Q: Which surface of the target does this antibody Fv cover?

A: A short helical stretch and its flanking loops on ferrous iron transport protein A from Helicobacter. All structures and binding effects here are computed, not measured, and may be mistaken.

Q: The target sequence is: MTLYEGKKGNNYKITALKTTDTAIKYRLISMGIYKNAQVKLCNHTLKKSTLSVLVGGVQVALRDSEAREIEVCAV

The starting antibody is: VH: EVQLVESGGNLVQPGGSLRLSCEVSGFTISSYLISWVRQAPGQGLEWLSIITLLGTKVYAESVKDRFTISRPDSKNTLYLQMNSLRAEDTGTYFCARTPGGSDGGMDVWGQGTTVTVSS VL: DIQMTQSPSSLSASVGDRVTITCQASQDISTFLNWYQQKPGKAPKLLIYGASNLYTGVSSKFSGSGSGTHFTLTISSLQPEDIATYYCQQFFELPASFGGGTKVEIK

How are residues numbered?

A: Sequentially along each chain, not by an antibody convention. Residues without a heavy-chain or light-chain label are the target's.

Q: What comes of combining heavy-chain T56Q, heavy-chain P99S and light-chain F92Y?

A: Predicted binding is stronger, so this variant becomes the reference, the design to beat. All three positions keep their partners: heavy-chain Q56 lies against Y34, heavy-chain S99 grazes Y26, and light-chain Y92 rests on K25, hydrogen-bonding to it through the backbone. Contacts around S30 rearrange, but nothing clearly explains the gain or singles out one replacement.

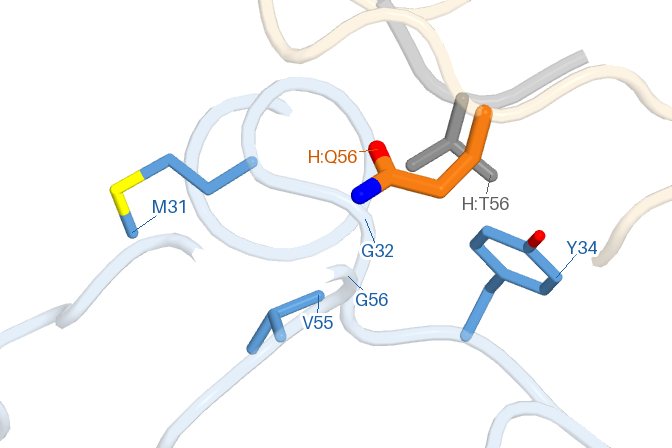
Heavy-chain T56Q near target G32 and Y34, with the old side chain gray, the new one orange and target residues blue. Here and below, any dashes link polar atoms that lie close in one sampled model; a bond that most other predictions lack is treated as absent in the text.

Q: And light-chain F32H, in CDR-L1?

A: It is inferior by the score. Phenylalanine spans T20, D21, T22 and K25, whereas the smaller, more polar histidine reaches only T22 and K25. Heavy-chain D103 also loses its hydrogen bond to T22, and heavy-chain Q56 leaves Y34. Poorer coverage may account for the drop.

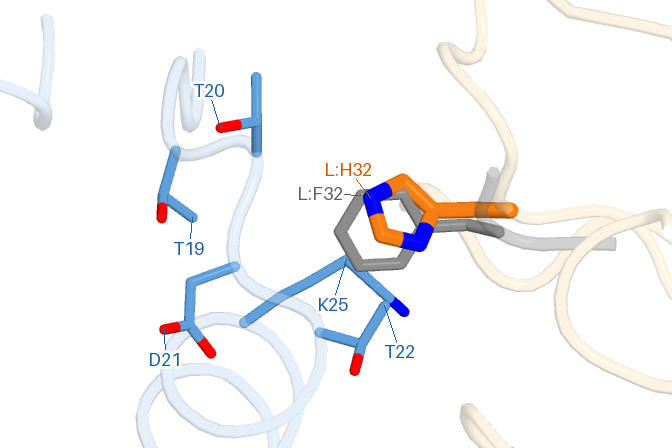
Light-chain F32H beside target T19 through T22 and K25.

Q: How does heavy-chain Q56M do in CDR-H2?

A: Predicted binding is weaker. Glutamine sits against Y34, while methionine only brushes G32, Y34 and G56. Extra hydrophobicity seems to buy little without a close fit, even though light-chain Y92 gains a hydrogen bond to the L17 backbone.

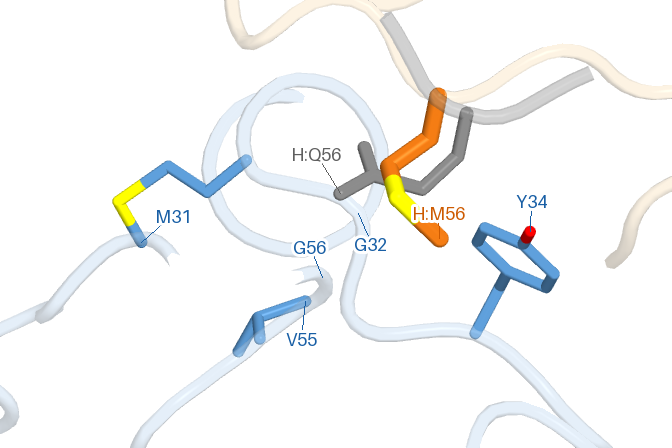
Heavy-chain Q56M near target G32, Y34 and G56.

Q: What about heavy-chain I29V, in CDR-H1?

A: It is predicted to be tolerated, with essentially no change, and the reference stays. Neither side chain has a lasting contact with the target, so removing one carbon plausibly matters little.

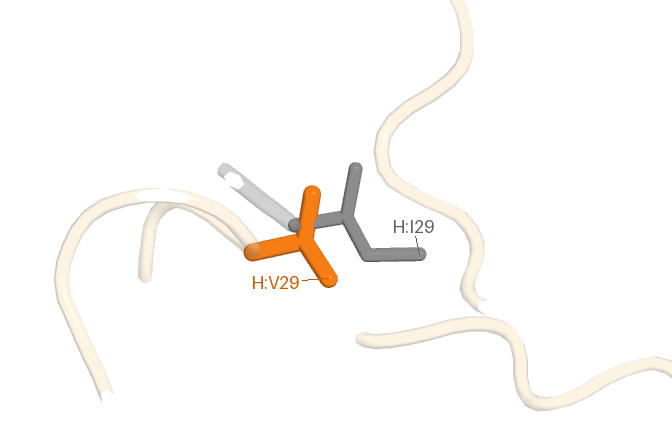
Heavy-chain I29V, with no target residue close enough to draw.

Q: And heavy-chain T98S, in CDR-H3?

A: It is predicted to be advantageous and joins the reference. Threonine presses on Y26, whereas serine, a methyl group smaller, hardly meets it. Heavy-chain Q56 gains contact with G32, while light-chain Y92 stops resting on K25. Less bulk beside Y26 may let the antibody settle more comfortably.

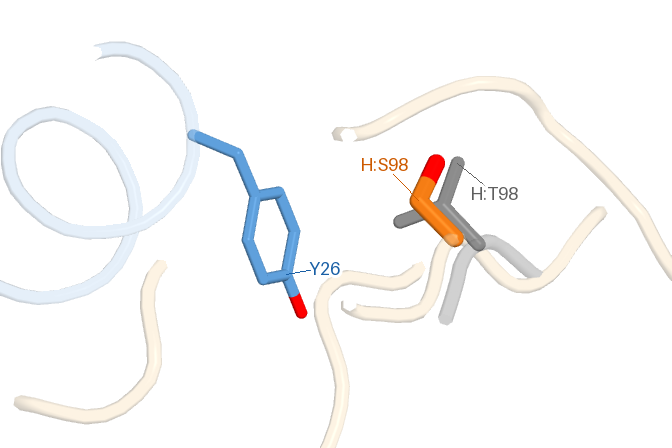
Heavy-chain T98S next to target Y26.

Q: Suppose heavy-chain Y32N, heavy-chain G101E and light-chain F32H come together?

A: Predicted binding is much weaker. Heavy-chain N32 just grazes Y26, and heavy-chain E101, like the glycine before it, finds no steady partner. Light-chain H32 hydrogen-bonds to the T19 backbone but gives up phenylalanine's contacts with D21 and T22. Heavy-chain D103 abandons T22 and A23 for a salt bridge with K25. That shift may be costly, though no single replacement can be blamed.

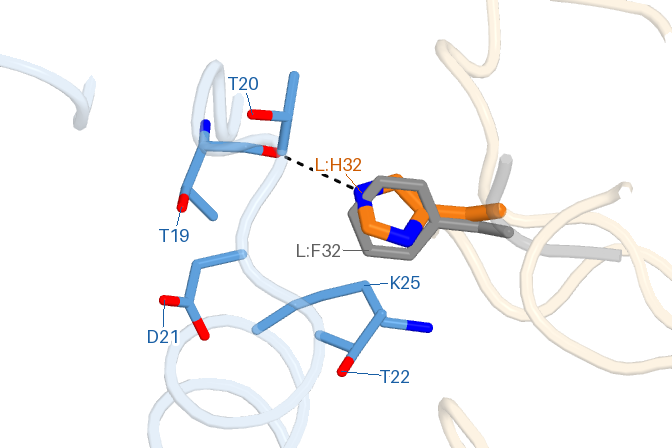
Light-chain F32H with target T19, T20, T22 and K25.

Q: What follows from heavy-chain G100L and G104P with light-chain E93R?

A: The set is predicted to be severely damaging. No reliable bound arrangement emerges, so the new contacts are unknown. Both glycines lie close to Y26, where leucine could crowd and proline could constrain CDR-H3. Arginine also puts a positive charge where glutamate forms a salt bridge with K35. Any of these could contribute.

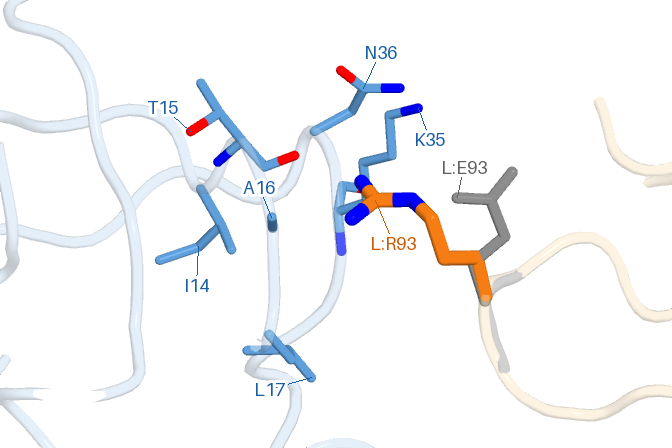
Light-chain E93R, laid onto the earlier design's pose, near target L17, K35 and N36.

Q: How about heavy-chain L33M and S98I with light-chain L94H?

A: This variant is inferior by the score. Heavy-chain M33 adds I29 to leucine's contacts with Y26 and S30, and heavy-chain I98 presses on Y26. Light-chain H94 keeps I29 but loses Y34, while light-chain F91 comes off I29. Renewed bulk beside Y26 or poorer nonpolar contact from CDR-L3 could be responsible.

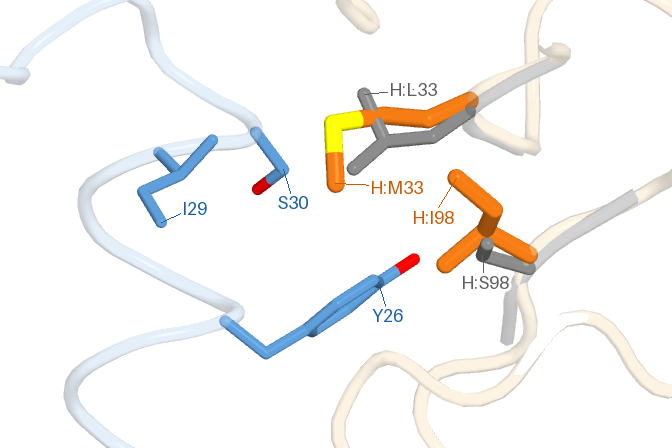
Heavy-chain L33M and S98I beside target Y26, I29 and S30.

Q: And heavy-chain D103F and G104E with light-chain F91D?

A: Predicted binding is far weaker, and the complex cannot be placed with confidence. The variant removes the aspartate that hydrogen-bonds to T22, adds an acid near Y26, and swaps the ring against hydrophobic I29 for a charge. Burying unpaired charges is generally costly, but these effects cannot be separated.

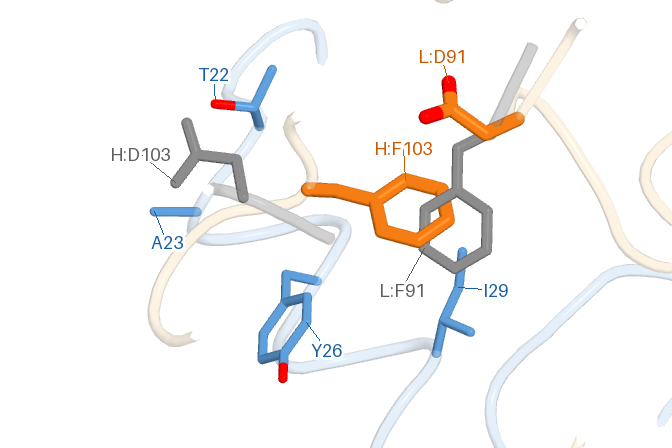
Heavy-chain D103F and light-chain F91D with target T22, A23, Y26 and I29.

Q: What do heavy-chain L53N and D103Q do alongside light-chain Y92R?

A: Together they are predicted to be damaging. Heavy-chain N53 preserves the backbone-to-backbone hydrogen bond with S30, which needs no particular side chain. Heavy-chain Q103 still touches T22 but loses aspartate's hydrogen bond and its contact with A23. Light-chain R92 gains a bond to the L17 backbone yet brings positive charge close to K25. Both the lost bond and repulsion are plausible costs.

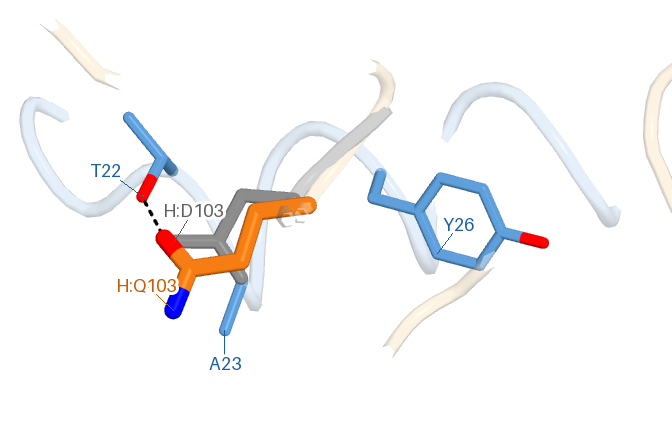
Heavy-chain D103Q near target T22, A23 and Y26.

Q: What does light-chain F32H do alone, now that the reference has heavy-chain S98?

A: Predicted binding is much weaker. Of phenylalanine's partners, histidine retains only K25. Heavy-chain D103 again trades its T22 hydrogen bond for a K25 salt bridge, and heavy-chain Q56 loses G32 and Y34. New backbone hydrogen bonds from heavy-chain L33 and G100 apparently fail to compensate.

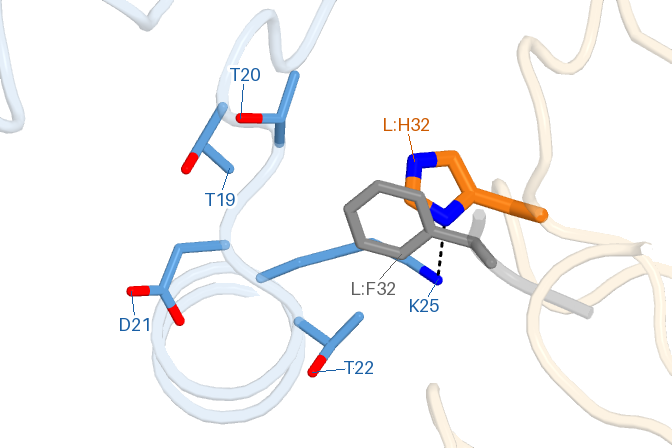
Light-chain F32H alongside target T20, D21, T22 and K25.

Q: How do heavy-chain L53Q, L54V and G104K fare with light-chain T31V?

A: They are markedly inferior by the score. In CDR-H2, glutamine keeps the S30 contacts and valine still meets M31 and V58. Heavy-chain K104 loses glycine's faint touch on Y26, and light-chain V31 skims T20 but no longer T22. These small differences do not explain so large a drop, though replacing glycine might strain CDR-H3.

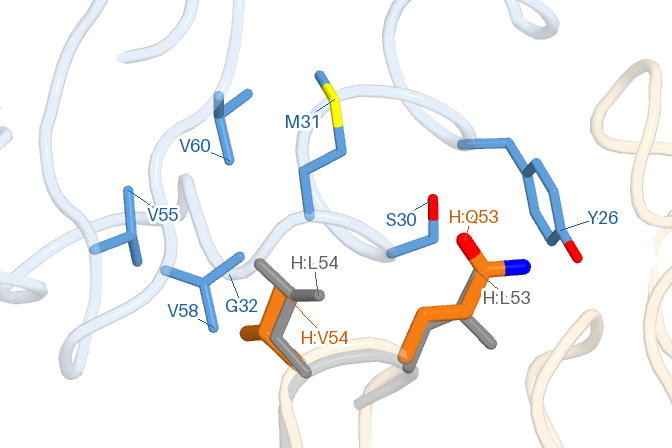
Heavy-chain L54V and L53Q near target S30, M31 and V58.

Q: What about heavy-chain Q56T and S98L with light-chain F32R?

A: They are predicted to be highly damaging, and no dependable pose results. The variant shortens the side chain lying on G32 and Y34, enlarges the one beside Y26, and replaces the ring against K25 with a positive charge. Crowding and repulsion are reasonable suspects, but neither is isolated.

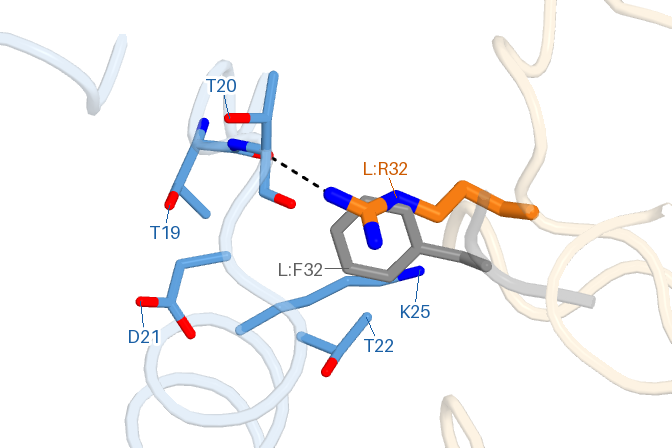
Light-chain F32R near target T20, D21, T22 and K25.

Q: And heavy-chain S99T on its own?

A: Predicted binding is weaker. Both residues merely skim Y26, and the differences lie elsewhere. Heavy-chain L33 gains a backbone hydrogen bond to Y26, but heavy-chain Q56 loses Y34, heavy-chain D103 loses A23 and light-chain F32 loses T20. The branched side chain may shift CDR-H3 and its neighbours.

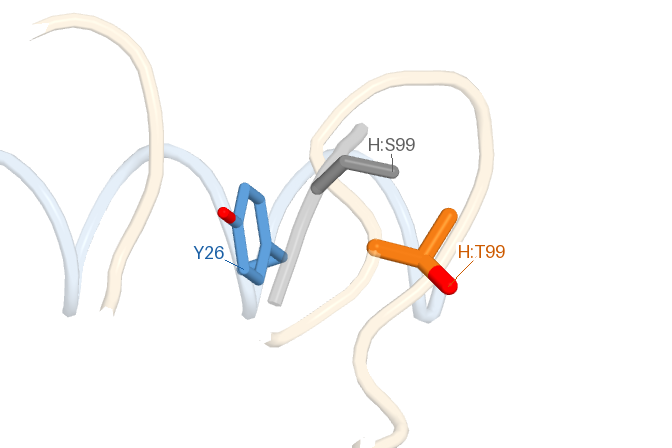
Heavy-chain S99T beside target Y26.

Q: What does heavy-chain G100A do?

A: It is predicted to be tolerated, scoring about level with the reference, and is not kept. Alanine rests on Y26, which glycine hardly reaches. There seems to be room for a methyl group, but little reward for it.

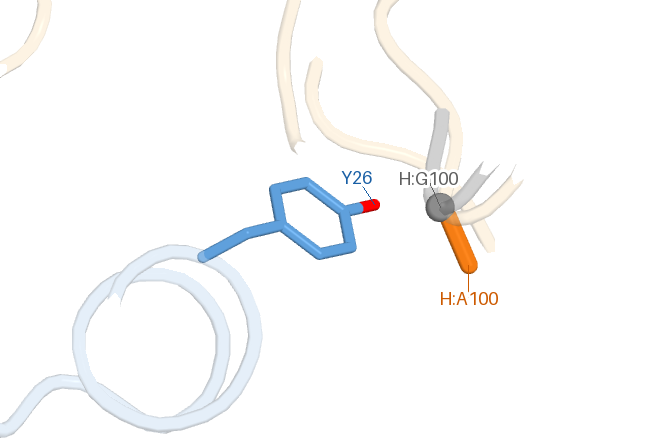
Heavy-chain G100A next to target Y26.

Q: What happens with heavy-chain Y32N and I34M plus light-chain F32H and A96L?

A: Predicted binding is much stronger, and all four enter the reference. Light-chain H32 loses D21 but holds T20, T22 and K25 and hydrogen-bonds to the T19 backbone. The other three positions have no steady target contact before or after. Heavy-chain G100 gains a backbone hydrogen bond to Y26, and light-chain F91 now meets that ring too.

Since the histidine is unfavorable alone, and in the earlier set containing heavy-chain Y32N, context seems decisive. Heavy-chain M34 or light-chain L96 may support the loops from behind, though neither is tested separately.

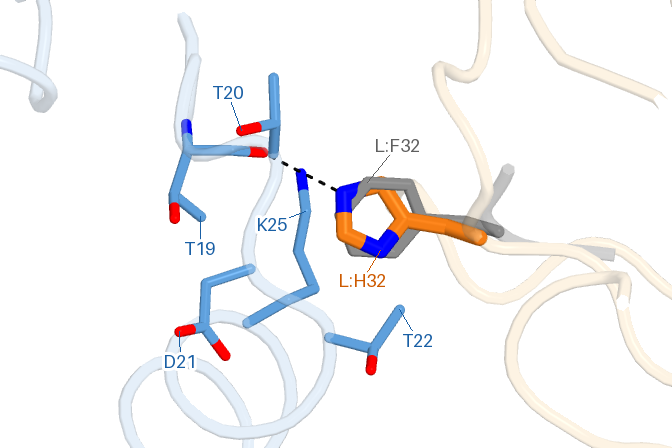
Light-chain F32H by target T19, T20, T22 and K25.

Q: And heavy-chain Q56N and S99N with light-chain H32F?

A: The variant is inferior by the score. The asparagines keep their predecessors' contacts, with G32 and Y34 and, faintly, Y26. Phenylalanine regains D21 but cannot hydrogen-bond to T19. Heavy-chain G100 also loses its bond to Y26, though heavy-chain S98 gains one. The lost bonds may matter, but histidine's own share remains uncertain.

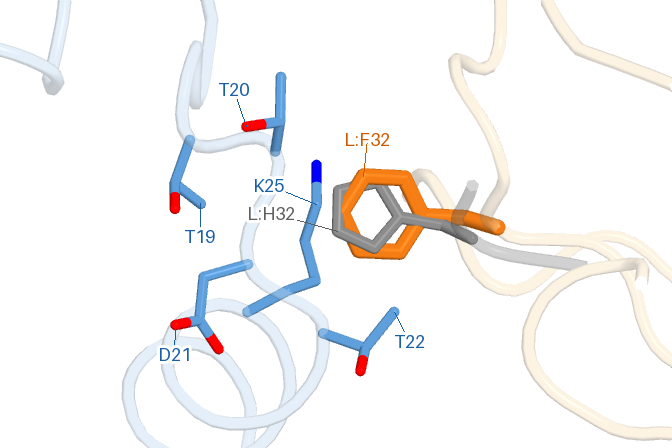
Light-chain H32F against target T19 through T22 and K25.

Q: What does light-chain Y92R do by itself, in CDR-L3?

A: Predicted binding is far weaker. Tyrosine lies on K25 and bonds to it through the backbone. Arginine loses both interactions and instead hydrogen-bonds to the L17 and T19 backbones. Although light-chain F91 picks up a backbone bond to K25, that lysine appears to prefer an aromatic neighbour to another positive charge.

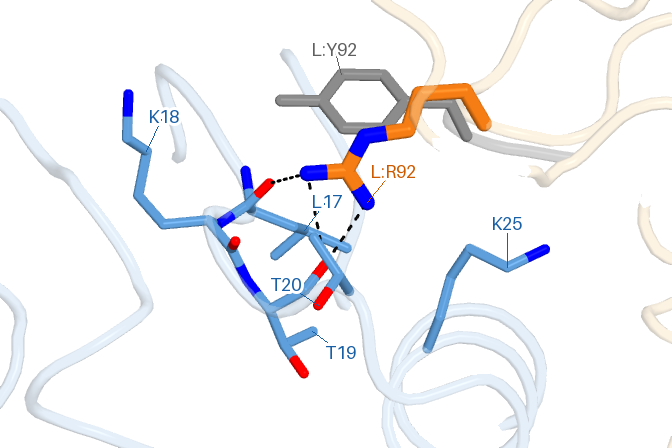
Light-chain Y92R near target L17, T19 and K25.

Q: Which design comes out best overall?

A: The one carrying heavy-chain Y32N, I34M, T56Q, T98S and P99S with light-chain F32H, F92Y and A96L. Its predicted binding is much stronger than the start's, and its interface is modelled with confidence.

Its sequence is: VH: EVQLVESGGNLVQPGGSLRLSCEVSGFTISSNLMSWVRQAPGQGLEWLSIITLLGQKVYAESVKDRFTISRPDSKNTLYLQMNSLRAEDTGTYFCARSSGGSDGGMDVWGQGTTVTVSS VL: DIQMTQSPSSLSASVGDRVTITCQASQDISTHLNWYQQKPGKAPKLLIYGASNLYTGVSSKFSGSGSGTHFTLTISSLQPEDIATYYCQQFYELPLSFGGGTKVEIK

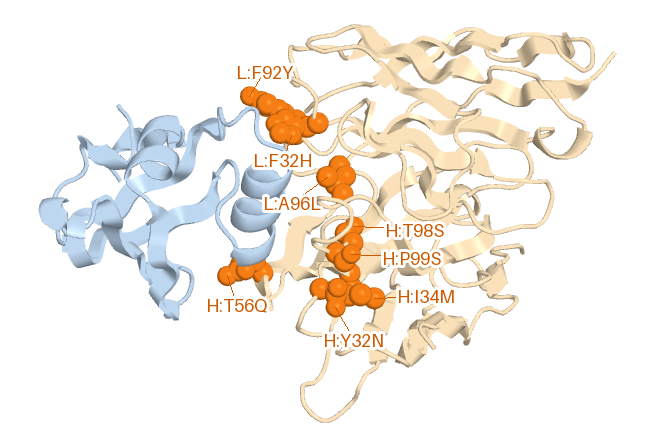
The whole final complex, target pale blue and binder pale orange, with side chains that differ from the start as orange spheres.

Q: So what does this target want from a binder?

A: The predictions favor nonpolar cover over Y26, I29, S30, M31 and Y34, supplied by heavy-chain L33, L54 and V58 and light-chain F91 and L94. Around K25 they favor rings: tyrosine at light-chain 92, and phenylalanine at light-chain 32, with histidine succeeding only alongside other replacements.

The favored polar contacts are heavy-chain D103 to T22, light-chain E93 to K35, and backbone bonds from heavy-chain L53 to S30 and heavy-chain G100 to Y26. Several of these positions are never varied alone, so their individual importance is inferred. Beside Y26, small residues do best, notably serine at heavy-chain 98 and 99, while glutamine outdoes methionine at heavy-chain 56.

The predictions argue against arginine near K25 and, less directly, against reversing the charge facing K35, placing a charge on I29, or putting bulky or rigid residues in place of the CDR-H3 glycines.